# Fitting a helical minibinder to the CBM2 domain of xylanase A

An exposed protein face of aromatic rings and small polar groups poses an awkward chemical problem: a binder has to cover the rings while offering new partners to the polar atoms it shields from water. The face here, formed by strands and adjoining loops, belongs to the CBM2 domain of endo-1,4-beta-xylanase A from Streptomyces sp. The binder is a 63-residue miniprotein that approaches it with two helices.

Target sequence: SPAPGGNCTATYRVTSQWQGGFTAEITVGNDHTAPITGWTVTWTLSSGQSISHMWNGNLTVNGQDVTVRDVGYNGTLGGNGSTTFGFQGEGVADTPADVTCTPG

Starting binder: NMLLSPEELKQFRKFYEEVRKAMKDNIENLRKHGLTELLKKYEKGFKEFEKKNEAILRANEQN

Co-folded model of the target and the binder:
Amino acid sequence: SPAPGGNCTATYRVTSQWQGGFTAEITVGNDHTAPITGWTVTWTLSSGQSISHMWNGNLTVNGQDVTVRDVGYNGTLGGNGSTTFGFQGEGVADTPADVTCTPG
Amino acid sequence: NMLLSPEELKQFRKFYEEVRKAMKDNIENLRKHGLTELLKKYEKGFKEFEKKNEAILRANEQN
Repeated sequence: SPAPGGNCTATYRVTSQWQGGFTAEITVGNDHTAPITGWTVTWTLSSGQSISHMWNGNLTVNGQDVTVRDVGYNGTLGGNGSTTFGFQGEGVADTPADVTCTPG
Repeated sequence: NMLLSPEELKQFRKFYEEVRKAMKDNIENLRKHGLTELLKKYEKGFKEFEKKNEAILRANEQN
């Protein structure tokens, strides 16, 4: 399910997987008419997962806690707008139970 | 380097082509918008991405 979080949504999708690795994309959306300026997405890595590479997102990891912020050029979302970031992961793919999007 | 099944290798090639394009687009956007510190970070990450994943492809395509 999309995570609750003010005006923004985050949808996590595993896009490819193989033994020991996977890729995922997260679509950050604005489901309101007022624009969002900046976004932050968070989720928790499953045991044995790590993130090796990211695109269109500014990654910070603290233990298993993942925080991804916009990179500037993709931080403003007009009404019903969306943007996508992605990453290459190590380990076994799964969909996190909660993925939270927060404006700002 | 890891050994992949034929189906896994097919998916790995698709992943590599798609992600490589996405990473190049990300770098071009950072350059276009003058985001110099992030640009340096992602250019380094791109070279590491290519080195790692090209090695995996080479190991699986020599058999």

Every structure and outcome here is computed, and none comes from measurement.

In the starting model, helix 1 of the binder runs across target W18, W55 and Y73, while helix 2 meets target H53, G57, V71 and Q88. A script chooses the substitutions, and each mutant is compared with the baseline, meaning the best design so far. Residues belong to the binder unless marked as the target's.

## 1. A22K+N29Q

With A22K+N29Q, predicted binding is essentially unchanged. Both positions are in helix 1. K22 keeps alanine's contact with target W55 and adds a salt bridge to target E25, while Q29 rests against target Y73 as the asparagine does. Helix 2 picks up contacts, but N26 loses its packing against target N56. An exposed salt bridge may do little more than repay the cost of taking its charges out of water. The starting design remains the baseline.

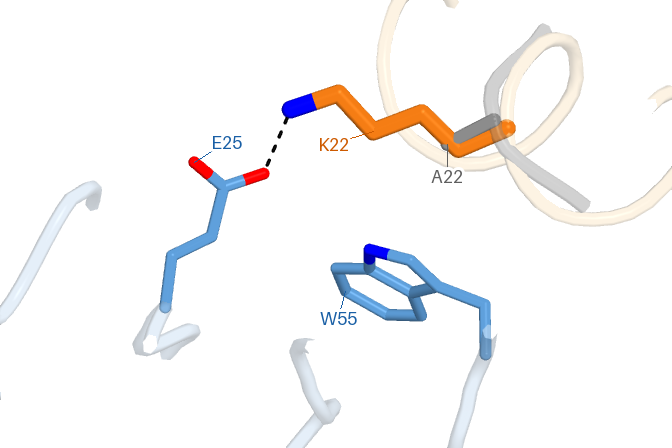
A22K beside target E25 and W55, with the old side chain in gray, the new one in orange and target residues in blue. Here and below, any dashes link polar atoms that lie close in one sampled model; the text counts only contacts that most of the models share.

## 2. E8T+F15S+Y42L

E8T+F15S+Y42L greatly reduces predicted binding. In the baseline, helix 1 places E8 against target W18, with a hydrogen bond to the backbone of target Q19, and F15 against target W18, T23 and Q88. From helix 2, Y42 hydrogen-bonds to the backbone of target G57. The mutant cannot be placed reliably on the target, so its contacts are unknown. Shortening all three side chains plausibly weakens the hold of both helices, though the blame cannot be divided among them. None is kept.

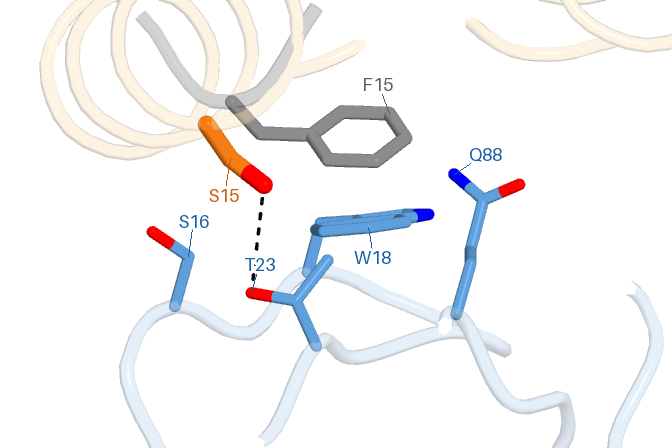
F15S with target S16, W18, T23 and Q88.

## 3. F15M+N29Q+E48D

Predicted binding is improved by F15M+N29Q+E48D. In helix 1, M15 still lies against target W18 and T23, but exchanges the phenylalanine's contact with target Q88 for one with target S16. Q29 stays on target Y73, and position 48 in helix 2 only grazes target H53 with either acid. Flexible methionine may fit beside the tryptophan more easily than a rigid ring, although this mutant does not isolate that effect. All three substitutions enter the baseline.

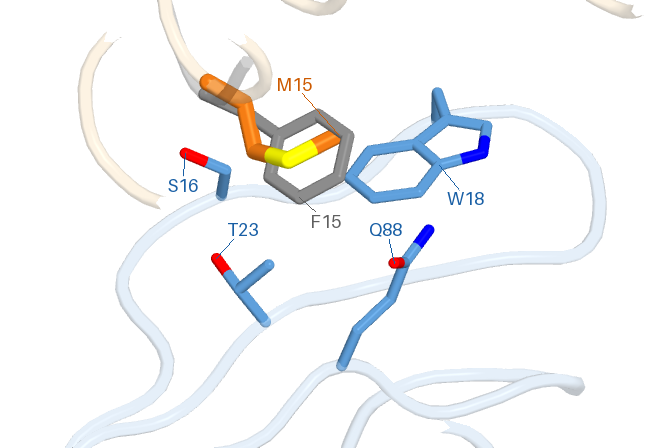
F15M among target S16, W18, T23 and Q88.

## 4. A22V

A22V leaves predicted binding about unchanged. Valine contacts target W55 from helix 1 just as alanine does, while N26, a turn further along, loses its contact with that ring. The extra nonpolar bulk seems to redistribute packing around the tryptophan without adding to it. The baseline keeps A22.

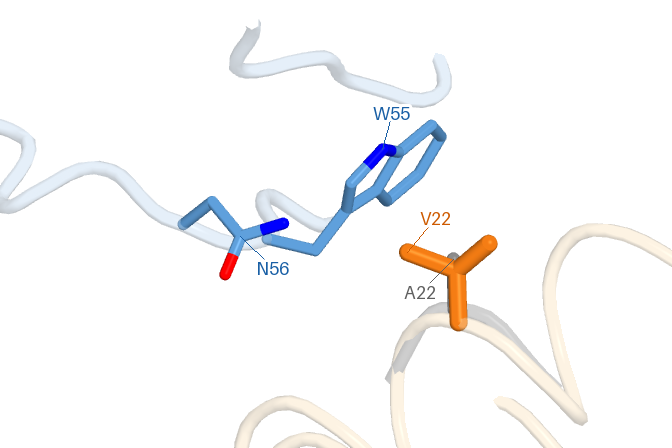
A22V next to target W55 and N56.

## 5. Q11E

Q11E gives slightly improved predicted binding. The glutamine, in helix 1, has no consistent partner on the target, whereas the glutamate both touches and hydrogen-bonds to target S16. Nearby, E8 gains packing against target Q19. A carboxylate is a stronger hydrogen-bond acceptor than an amide of similar size, which may help secure this edge of the interface. Q11E is carried forward.

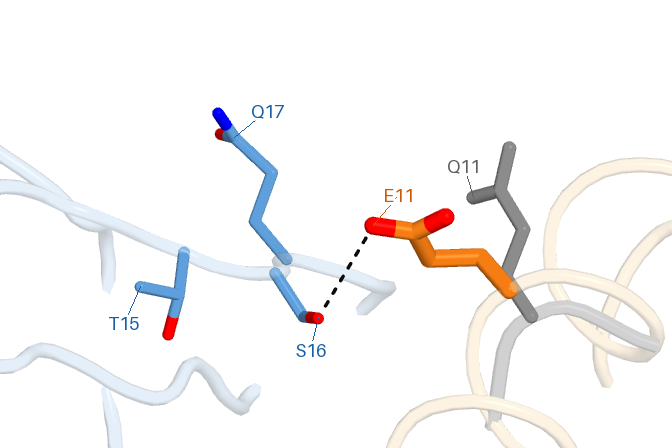
Q11E alongside target T15, S16 and Q17.

## 6. F49Q

With F49Q, predicted binding is sharply reduced. F49 in helix 2 lies against target H53 and hydrogen-bonds to it through the binder's backbone. Q49 touches target H53 and Q88 but lacks that bond. Some contacts appear elsewhere, yet E8 loses its packing with target W18 and Q19, and E11 with target S16. The phenyl ring probably gives the histidine a flat partner and helps set the position of the whole binder, a role a flexible amide fills poorly. F49 stays.

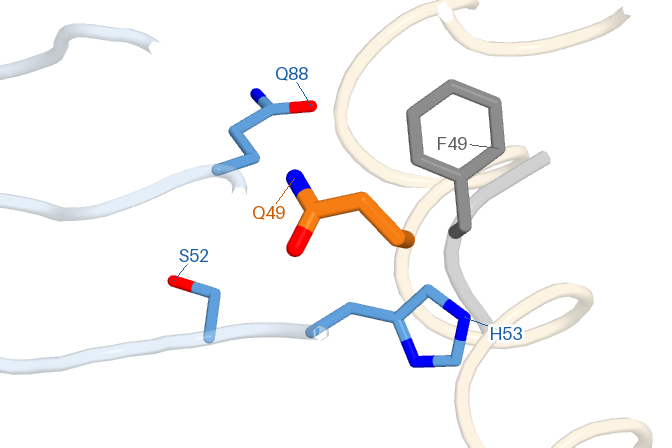
F49Q near target S52, H53 and Q88.

## 7. N26D

N26D reduces predicted binding. N26 in helix 1 sits against target W55 and N56, hydrogen-bonding to the backbone and side chain of target N56 and to target Y73. Aspartate retains the packing and the backbone bond but loses the bonds to both side chains. More distant contacts shift too, including loss of the bond between F49 and target H53. Since the shape is nearly the same, the likely cost is putting a charge, with no amide donor, in a partly enclosed spot. The substitution is dropped.

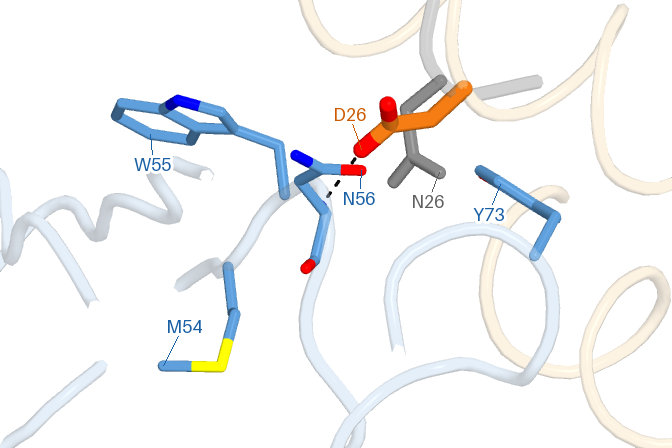
N26D with target M54, W55, N56 and Y73.

## 8. L35E+L38Q

For L35E+L38Q, predicted binding is improved. L38 in helix 2 simply rests on target V71, while Q38 keeps that contact and adds a hydrogen bond to the valine's backbone. Position 35, in the loop between the helices, is peripheral: leucine brushes target V71 and Y73, and glutamate only the former. E8 loses its packing against target Q19. Satisfying an exposed backbone group is a plausible source of the gain, but the two substitutions are not tested apart. Both join the baseline.

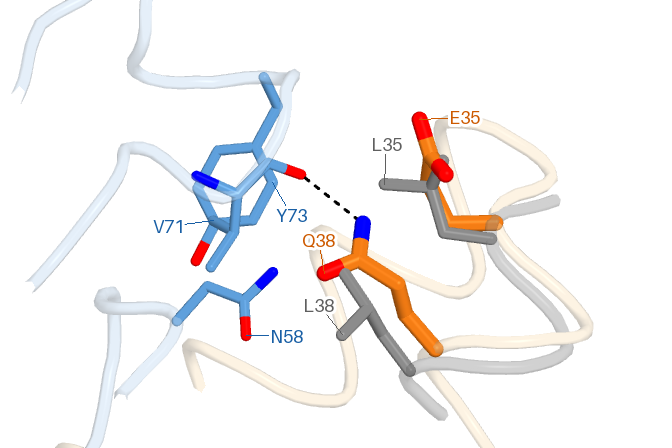
L38Q and L35E near target N58, V71 and Y73.

## 9. E18D+A22K+I56K

E18D+A22K+I56K slightly improves predicted binding. K22 again contacts target W55 and forms a salt bridge with target E25, suiting lysine's hydrocarbon stem and charged tip. Position 18 in helix 1 has no stable target contact before or after, and position 56 in helix 2 goes from none to a faint one with target W18. E11 gains a bond to the backbone of target Q17. Because A22K brings no net gain in mutant 1, the benefit may depend on its companions or on the altered baseline. All three are kept.

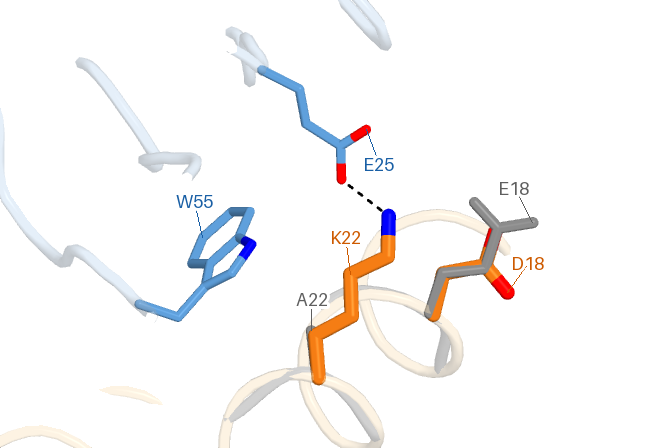
A22K and E18D with target E25 and W55.

## 10. N26D+E50K

Predicted binding is reduced in N26D+E50K. D26 preserves the packing against target W55 and N56 and the bond to the latter's backbone, but again has no hydrogen bond to target Y73. Position 50 in helix 2 makes no lasting target contact with either charge, and new packing by L4, M23 and L30 does not make up the difference. Read alongside mutant 7, this points to the aspartate as the probable cause. The baseline stands.

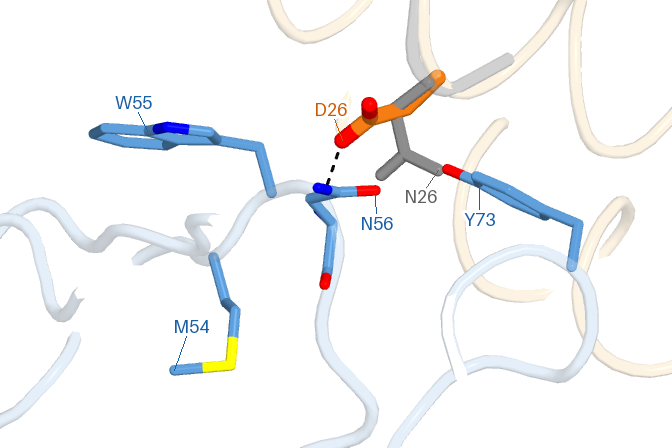
N26D amid target M54, W55, N56 and Y73.

## 11. L3S+K22Y+H33V

After L3S+K22Y+H33V, predicted binding is roughly unchanged. Y22 contacts target W55 but gives up the salt bridge to target E25. Late in helix 1, V33 scarcely reaches target Y73, against which the histidine packs, and loop position 3 stays at the fringe of target Q19. Y42 gains contact with target V71, while F49 loses its bond to target H53. Neither the salt bridge nor the histidine appears essential, though opposing effects could be cancelling. Nothing is carried forward.

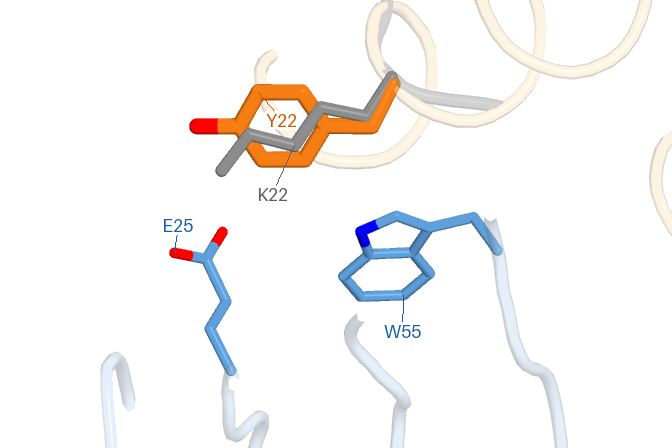
K22Y beside target E25 and W55.

## 12. L4T+Y42V+D48M

L4T+Y42V+D48M leaves predicted binding greatly reduced. In helix 2, V42 has no steady target contact, so the tyrosine's bond to the backbone of target G57 disappears. In the N-terminal loop, T4 gives up the leucine's contact with target W18, although L3 moves onto the ring. M48, like the aspartate, only skims target H53. E11 and Q38 also lose their bonds to the target backbone. Y42 is replaced in mutant 2 as well, which suggests that its reach and hydroxyl matter, but neither mutant isolates it. This one is also discarded.

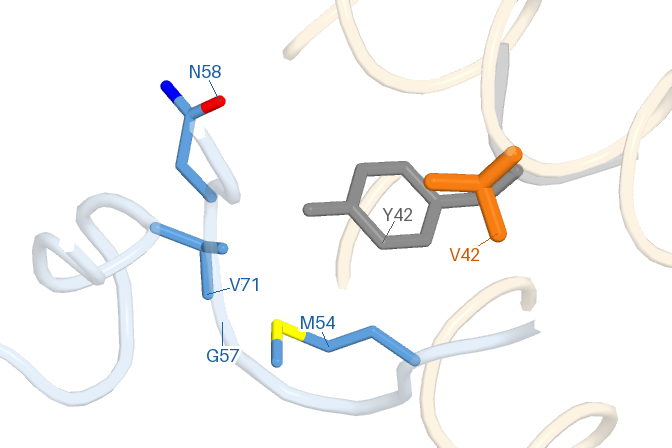
Y42V with target M54, G57, N58 and V71.

## 13. E11Q+N26Q+K52Q

With E11Q+N26Q+K52Q, predicted binding is effectively unchanged. Q11 loses the glutamate's packing against target S16 and its bond to target Q17. Q26 keeps contact with target W55 and the bond to the backbone of target N56, but not the bond to target Y73. In helix 2, K52 only brushes target H53, whereas Q52 hydrogen-bonds to target H53 and E90, and F49 loses its own bond to that histidine. The new bonds may offset the losses. It is also possible that a neutral amide at position 26 matters more than the bond to target Y73. The baseline is retained.

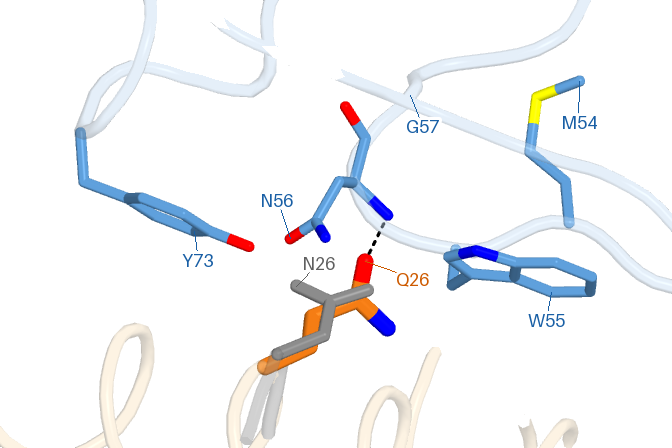
N26Q among target M54, W55, N56, G57 and Y73.

## 14. F12I

F12I strongly reduces predicted binding. Isoleucine still touches target W18 from helix 1, but the surrounding cluster rearranges: L4 and E8 leave the tryptophan, and E8 loses its bond to the backbone of target Q19. New contacts, including Y16 with target W18, do not compensate. A flat phenyl ring probably seats the indole in a way that a shorter, branched side chain cannot, so keeping a contact need not mean keeping the fit. F12 stays.

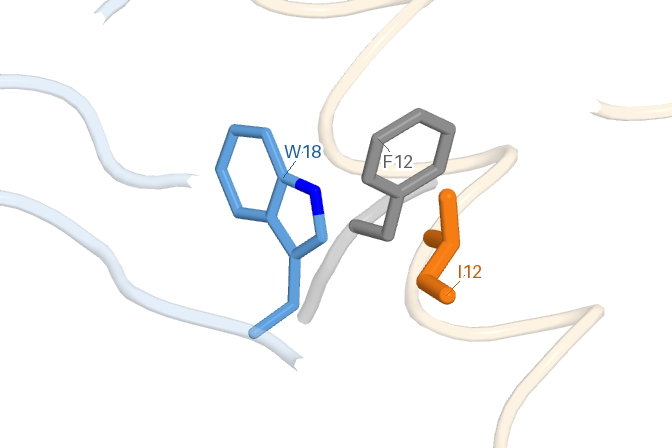
F12I against target W18.

## The final design

The best design is mutant 9, whose predicted binding is greatly improved over the start and whose interface is modelled with confidence. It carries Q11E+F15M+E18D+A22K+N29Q+L35E+L38Q+E48D+I56K.

Final binder: NMLLSPEELKEFRKMYEDVRKKMKDNIEQLRKHGETEQLKKYEKGFKDFEKKNEAKLRANEQN

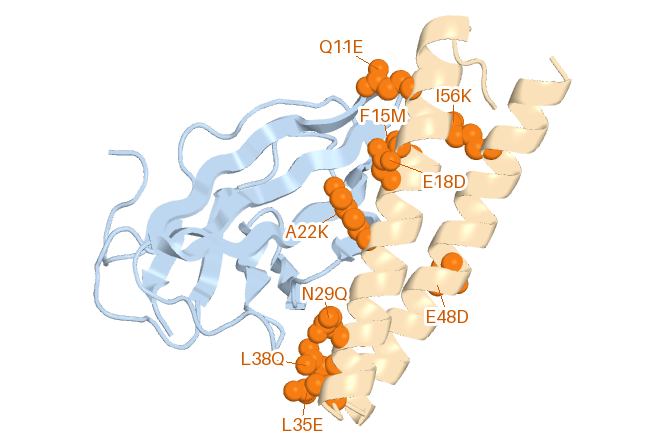
The final complex, with the target in pale blue, the binder in pale orange and side chains that differ from the start as orange spheres.

## What this target wants from a binder

The predictions favor close cover of the target's exposed rings. L4, E8, F12 and M15 surround target W18; V19, K22 and M23 cover target W55; Q29, L30 and H33 meet target Y73; and F49 lies on target H53. The clearest preferences are for phenylalanine at positions 12 and 49, where isoleucine and glutamine, respectively, each cause a large predicted loss. At position 15, flexible nonpolar methionine appears suitable.

Around this packing, the predictions favor polar side chains that reach the target's backbone: a neutral amide at 26 for target N56, glutamine at 38 for target V71, tyrosine at 42 for target G57 and, for a slight gain, glutamate at 11 near target S16 and Q17. The evidence for positions 15, 38 and 42 comes only from combined substitutions. Position 22 is permissive, accepting alanine, valine, lysine or tyrosine with little predicted difference.

The changes to avoid, by these predictions, are removing the rings at 12 or 49, placing aspartate at 26 and, less certainly, shortening Y42 to an aliphatic side chain.